# Fitting a minibinder to a HEAT repeat protein, one mutant at a time

The surface covered by this binder was a long stretch of helices and loops on a HEAT repeat-containing protein from Actinomycetes. It offered a mix of chemistry, with acidic and basic side chains lying alongside aromatic rings, leucines and glycines. The binder was a helical minibinder of 74 residues.

Target sequence: MARSAAFERFLAGVTAPVTRDSLDEIPDIGALFDLVGQERLEAEDILVAKLATGDGRAAAALADAGCFRAVPALVEATLEAVPAATRVAAARALLELGDLSGEPALVRLLRTHAGSGYDRGAAVRLLAEFPDPDREVLYEVLSADPDPTARSEAVDVLLTLVGLGDDEVLWGDVLKSVGGRLLSPLTTVQTEALAELRAIVARWEAGEPIEDLTWRCDSEAVHRLVDELDSAEPNLGTRGLATLTGRDRTLAENLVLLRLHADRRAVRAAGALGVRRAVEPLRELLGTAEGPARAEIESVLATLAG

Starting binder: MKEKMERLADRISDVIERAEDDPAALRALKNVFYGALLILSVKPNMSEEEFEDFLDNTEYAFRDILYQYKRRGR

In the starting model, the binder's second helix lay across target Trp171, Leu175, Gly179 and Leu183. Its third helix ran past target Tyr118 and Arg125 toward a charged region containing Glu25, Arg92 and Glu96.

All structures and binding outcomes here were computed predictions, not measurements. A script chose the substitutions, and each mutant was built on and compared with the template, meaning the best design up to that point.

## Phe54Tyr

Against the target, the Phe54Tyr mutant was predicted to perform on par with the template. Phe54, in the binder's third helix, had only grazed target Tyr118, and the tyrosine made no lasting contact. The added hydroxyl apparently had little to gain or disturb, and the template was kept.

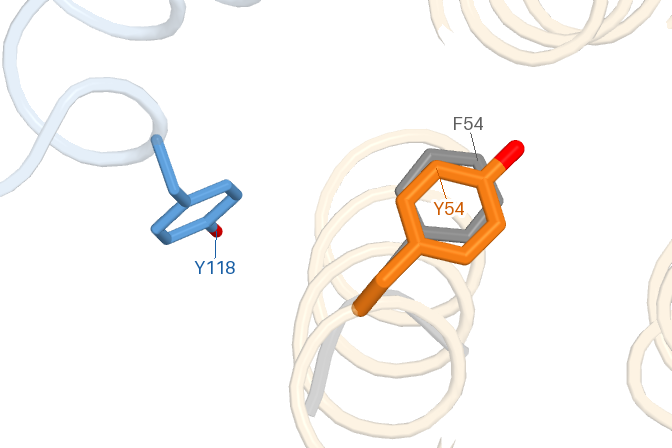
Phe54Tyr beside target Tyr118, with the old side chain in gray, the new one in orange and target residues in blue. Dashes in these pictures mark polar contacts in a single prediction; some don't hold up in repeat predictions, and the text doesn't count them.

## Asn57Tyr and Gln68Met

Following Asn57Tyr and Gln68Met, the complex showed impaired binding in the model. Both positions lay in the third helix. Tyr57 kept the asparagine's contact with target Tyr118, reached Thr149 and hydrogen-bonded to Glu153. Met68 rested against target Glu129, whereas the glutamine had lain against Arg92.

Elsewhere, contacts shifted both ways: binder Asp64 gained a salt bridge to target Arg92, while binder Glu59 lost its own to target Arg20. Methionine may have suited its charged surroundings poorly, but the contacts did not clearly explain the decline. The pair was dropped.

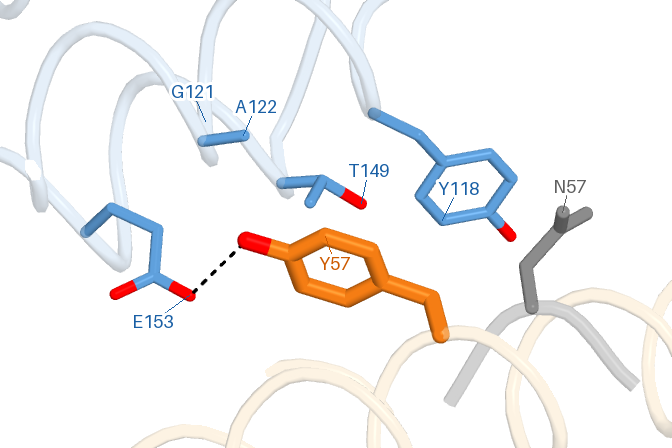
Asn57Tyr with target Tyr118, Thr149 and Glu153.

## Arg27His, Lys43Gln, Glu59Pro and Arg72Lys

Together, Arg27His, Lys43Gln, Glu59Pro and Arg72Lys were predicted to weaken binding greatly. The mutant could not be placed reliably on the target, so its contacts were unknown. Binder Arg27 and Lys43 had made little contact, while Glu59 and Arg72 had formed salt bridges with target Arg20 and Glu129, respectively. Proline lacks the backbone hydrogen a helix needs, making Pro59 in the third helix a plausible culprit, though it was never tested alone.

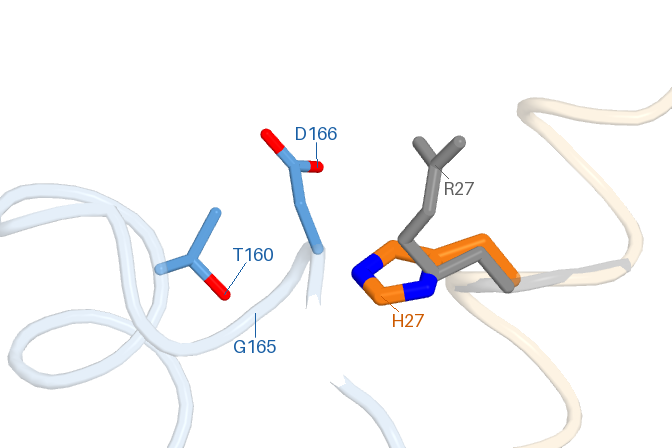
Arg27His, with the mutant laid onto the template's pose, near target Thr160, Gly165 and Asp166.

## Met1Pro, Gly35Arg, Gln68Pro and Arg74Tyr

Compared with the template, the mutant carrying Met1Pro, Gly35Arg, Gln68Pro and Arg74Tyr was far weaker in predicted binding. At the binder's ends, Pro1 retained only a trace of the contact with target Asp230, and Tyr74 gave up a salt bridge to target Glu25. In the second helix, Arg35 paired with target Glu153 but also approached the like charge of Arg125.

Pro68 lost touch with target Arg92, and nearby binder Ile65 and Arg71 lost contacts too. That pattern would fit a disturbed third helix, although the blame could not be divided among the substitutions.

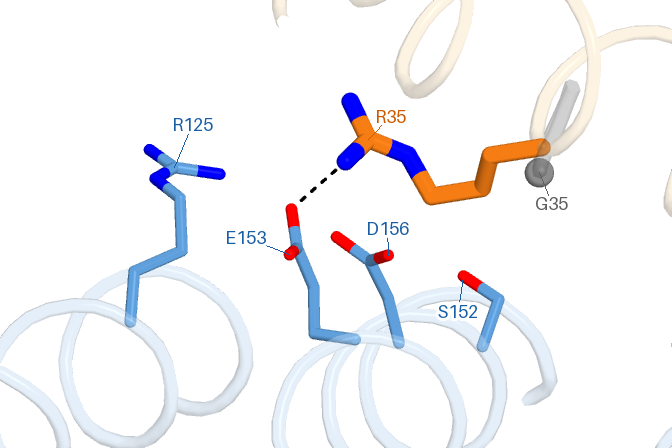
Gly35Arg among target Arg125, Ser152, Glu153 and Asp156.

## Arg63Asp and Arg71Ala

The predicted affinity of the Arg63Asp and Arg71Ala mutant was severely compromised. Arg71, late in the third helix, had formed salt bridges with target Asp64 and Glu96 and a hydrogen bond to the backbone of Ala60. Alanine, short and uncharged, kept none of these. Asp63 removed a like-charge pairing with target Arg20 but brushed the acidic Asp24. Losing Arg71 seemed the likelier cause, and the starting design remained the template.

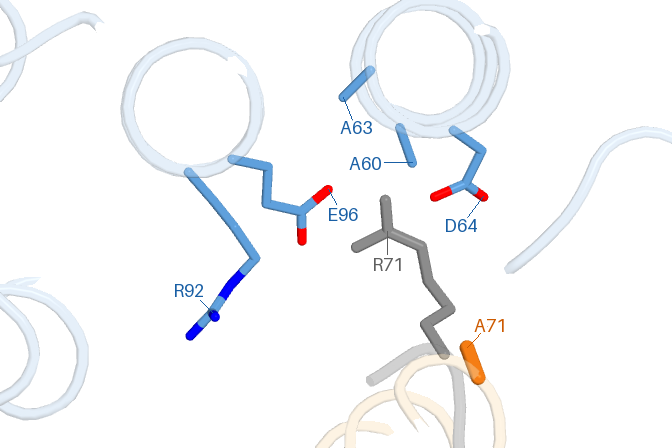
Arg71Ala with target Ala60, Asp64, Arg92 and Glu96.

## Met5Arg

The Met5Arg mutant was predicted to perform better against the target than the template. Met5, in the first helix, had no regular partner on the target. Arginine brought a long, positively charged side chain that formed a salt bridge with target Asp230, the residue already touched by binder Met1. As the only substitution, it earned the credit, most likely through that charge pair. This mutant became the template.

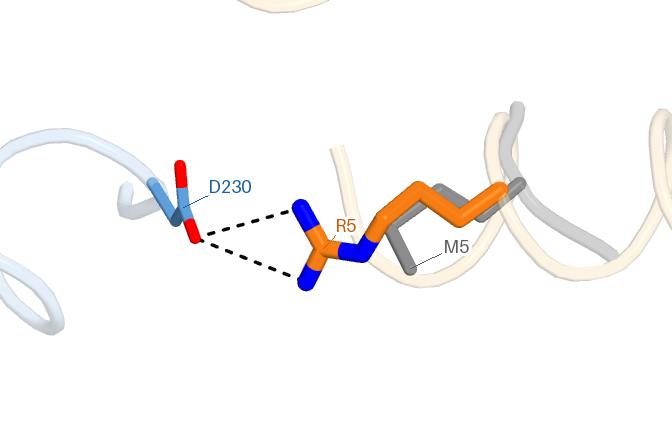
Met5Arg beside target Asp230.

## Asn31Gln, Tyr34Leu, Lys43Ser and Pro44Lys

With Asn31Gln, Tyr34Leu, Lys43Ser and Pro44Lys in place, modelled binding was badly impaired. In the second helix, Gln31 lost the asparagine's hydrogen bond to target Asp156, and Leu34 only skimmed Trp171, where the tyrosine had rested.

In the following loop, Ser43 no longer reached target Pro148. Pro44 had nestled against target Arg259 and Ala262; lysine found a salt bridge to Asp263 but put its positive charge near Arg259 and Arg265. Repulsion and a looser loop may both have contributed. The set was discarded.

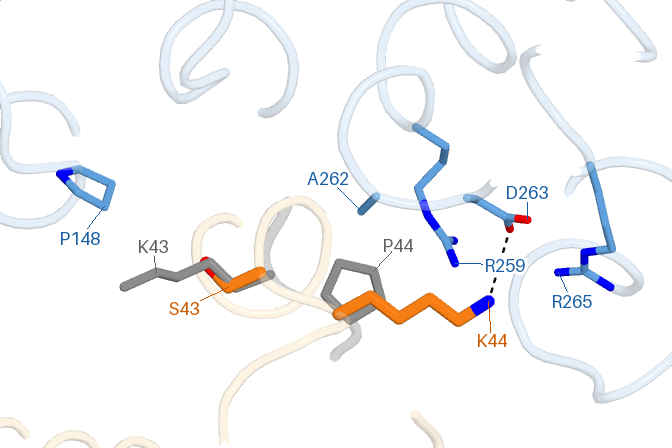
Pro44Lys and Lys43Ser with target Pro148, Arg259, Ala262, Asp263 and Arg265.

## Val42Trp

On its own, Val42Trp was predicted to weaken binding sharply. Val42, at the end of the second helix, had fitted against target Gly180, Leu183 and Leu258. Tryptophan left Gly180 and Leu258, spread toward Pro148, Ser184 and Pro185, and hydrogen-bonded to His261 and the Leu183 backbone.

Meanwhile, binder Met1, Tyr34 and Ser41 lost contacts with target Asp230, Trp171 and Arg259, respectively. The ring was probably too large for the valine's niche and shifted the binder, so its new contacts came at a cost. Valine stayed.

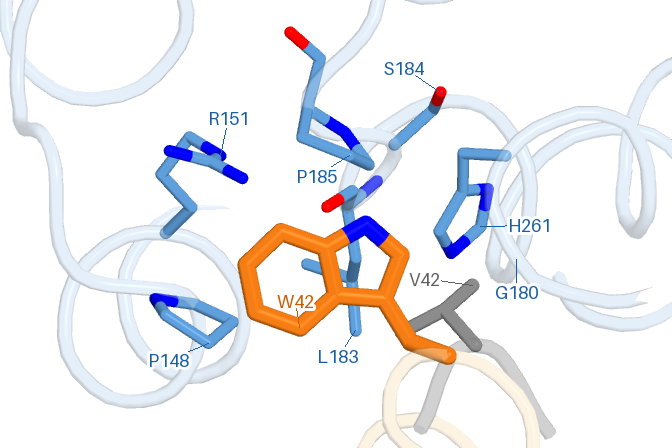
Val42Trp among target Pro148, Gly180, Leu183, Ser184, Pro185 and His261.

## Asn31Gly and Tyr34Phe

Set against the template, Asn31Gly with Tyr34Phe gave stronger predicted binding. Tyr34 had leaned on target Trp171, whereas Phe34 also engaged Leu175 and Lys176. One helical turn away, Gly31 gave up the hydrogen bond to target Asp156 and most of the contact with Trp171.

Removing the hydroxyl and the neighboring side chain may have let the helix settle onto this largely nonpolar patch. Neither substitution was isolated, and both entered the template.

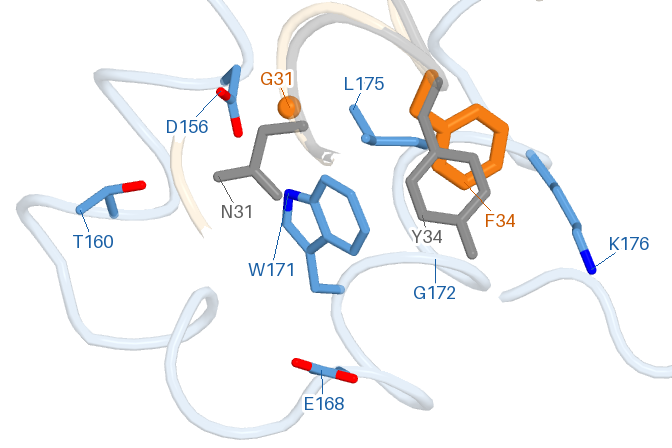
Tyr34Phe and Asn31Gly with target Asp156, Trp171, Leu175 and Lys176.

## Ile39Met and Glu59Asp

Predicted affinity after Ile39Met and Glu59Asp was essentially unaltered. Met39, in the second helix, covered target Pro148 and Thr149 just as isoleucine had. The shorter Asp59 lost the salt bridge to target Arg20, and binder Arg27 lost a hydrogen bond to the backbone of target Gly165. Neither interaction appeared essential, and the template stood.

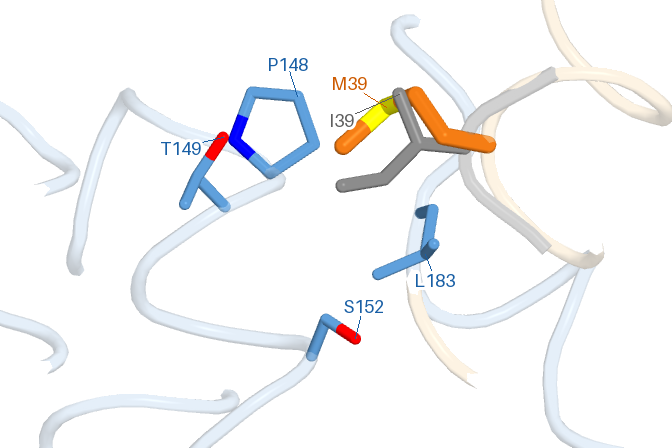
Ile39Met with target Pro148, Thr149, Ser152 and Leu183.

## Met1Pro, Lys30His, Phe34Ile and Leu38Lys

The mutant combining Met1Pro, Lys30His, Phe34Ile and Leu38Lys was predicted to perform far worse than the template, and it yielded no trustworthy binding pose. In the template, binder Met1 had touched target Asp230, Lys30 had paired with Glu168, Phe34 had covered the Trp171 patch, and Leu38 had lain over Gly179. A glycine exposes a flat stretch of helix that suits a nonpolar partner, so placing lysine there may have been especially costly.

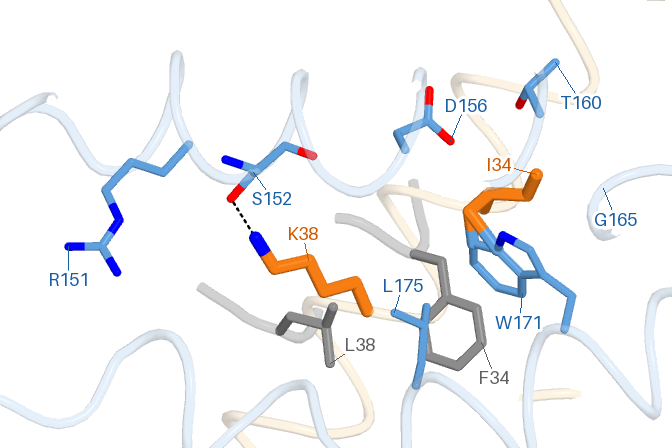
Leu38Lys and Phe34Ile with target Arg151, Ser152, Asp156, Trp171 and Leu175.

## Gly31Glu and Tyr67Trp

After Gly31Glu and Tyr67Trp, the complex showed heavily impaired binding in the model. Glu31 pressed against target Trp171 and placed an acid at a position that had bordered Asp156. In the third helix, Trp67 kept the tyrosine's contacts with target Asp24 and Glu25 and added Ala60, but lost the hydrogen bond to Glu25. Crowding or repulsion at the first site, or the missing hydroxyl at the second, could have been responsible. Neither substitution was kept.

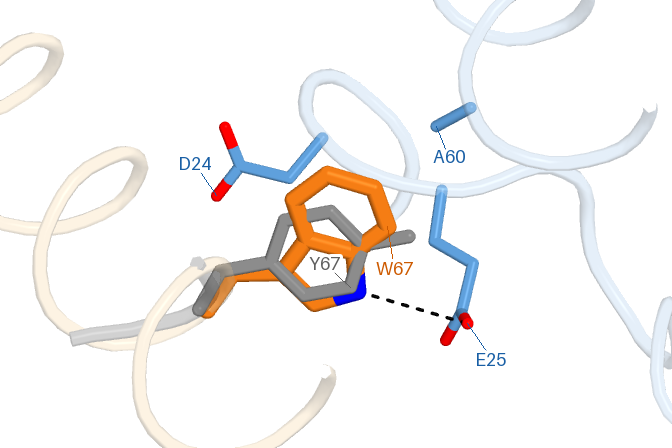
Tyr67Trp with target Asp24, Glu25 and Ala60.

## Phe34His, Val42Asp, Pro44Ile and Glu59Asn

As a group, Phe34His, Val42Asp, Pro44Ile and Glu59Asn were predicted to weaken binding drastically. No dependable pose emerged, leaving only the old contacts to reason from. Asp42 put a charge where valine had met target Leu183 and Leu258, and His34 made the partner of Trp171 more polar. The mutant also removed the binder's loop proline beside target Arg259 and the acid that had paired with Arg20. Spoiling the nonpolar contacts was a reasonable but unproven explanation.

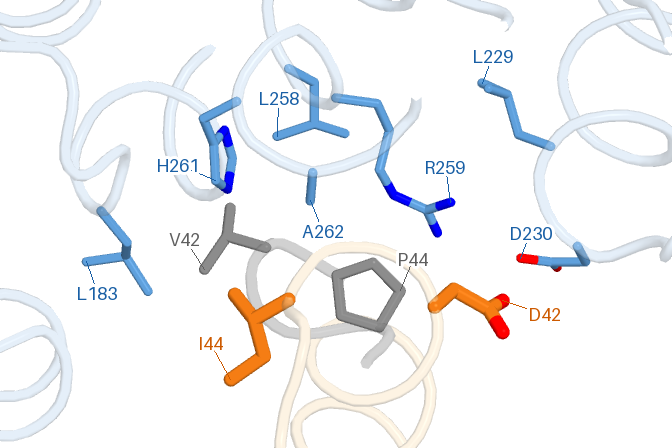
Val42Asp and Pro44Ile, with the mutant laid onto the template's pose, near target Leu183, Leu258, Arg259, His261 and Ala262.

## Phe34Leu and Phe54Leu

Next to the template, Phe34Leu with Phe54Leu was about equivalent in predicted binding. Leu34 held on to target Leu175 but released Trp171 and Lys176, while binder Lys30 moved against Trp171, perhaps compensating. Leu54 lost only a glancing contact with target Tyr118.

An aromatic ring therefore seemed optional at position 34, which suggested that leucine alone had not caused the steep decline in the earlier Tyr34Leu mutant. The template kept both phenylalanines.

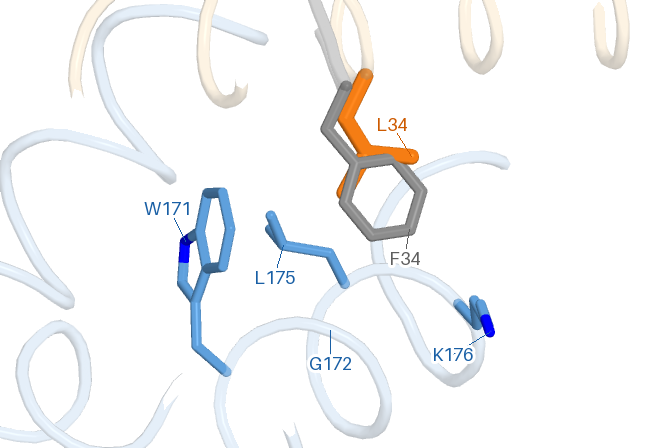
Phe34Leu with target Trp171, Gly172, Leu175 and Lys176.

## Val32Ser, Ser41Gly, Lys43Tyr and Ala61Met

Predicted affinity improved with Val32Ser, Ser41Gly, Lys43Tyr and Ala61Met. Binder Val32, Lys43 and Ala61 had all made only marginal contact. In the second helix, the Ser32 hydroxyl now hydrogen-bonded to target Arg125 and Glu153, a better chemical match than valine. In the loop, Tyr43 lay against target Pro148 and Pro185 and hydrogen-bonded to the Leu183 backbone. From the third helix, Met61 extended to target Tyr118, Thr149 and Glu153.

Gly41, by contrast, lost a backbone hydrogen bond to target Arg259. The gains presumably outweighed that loss, though no single substitution could be credited. All four were carried forward.

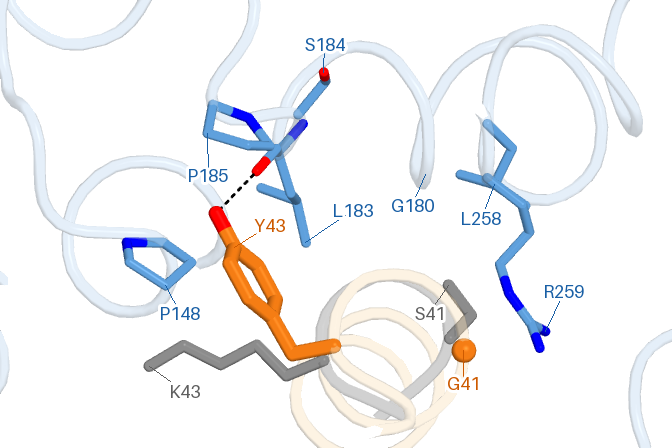
Lys43Tyr and Ser41Gly with target Pro148, Leu183, Pro185 and Arg259.

## What the predictions favored

The best design combined Met5Arg, Asn31Gly, Val32Ser, Tyr34Phe, Ser41Gly, Lys43Tyr and Ala61Met. Its interface was modelled with confidence, and its predicted binding was far better than that of the starting design.

Final binder: MKEKRERLADRISDVIERAEDDPAALRALKGSFFGALLILGVYPNMSEEEFEDFLDNTEYMFRDILYQYKRRGR

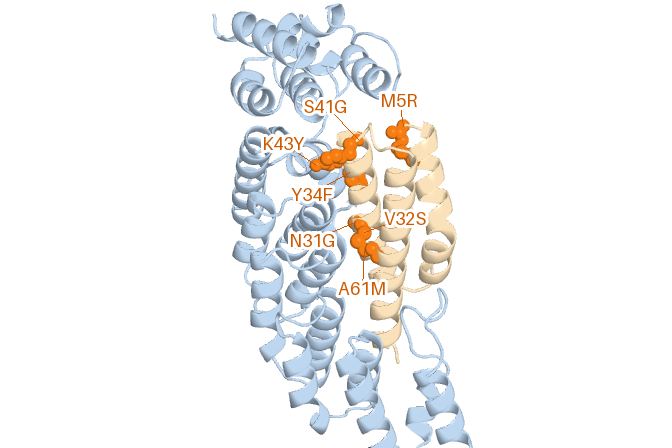
The final complex, with the target in pale blue, the binder in pale orange and the side chains that differ from the start as orange spheres.

The predictions favored a nonpolar face on the binder's second helix: phenylalanine or leucine at 34 by target Leu175, leucine at 38 over Gly179, isoleucine or methionine at 39, and a compact valine at 42. The best design added tyrosine at 43 between target prolines and methionine at 61 against Tyr118, kept Pro44, and used small residues at 31, 32 and 41, with Ser32 serving target Arg125 and Glu153.

Around that face, the models favored partners for the target's acids: binder Arg5 for Asp230, Lys30 for Glu168, Arg71 for Asp64 and Glu96, and Tyr67 and Arg74 for Glu25. Binder position 54 and the Glu59 salt bridge appeared to matter little.

The clearest thing to avoid was tryptophan's bulk at position 42. On evidence from combined substitutions only, the predictions also disfavored charges at 38 or 42, glutamate at 31, lysine at 44, proline within the third helix and the loss of Arg71.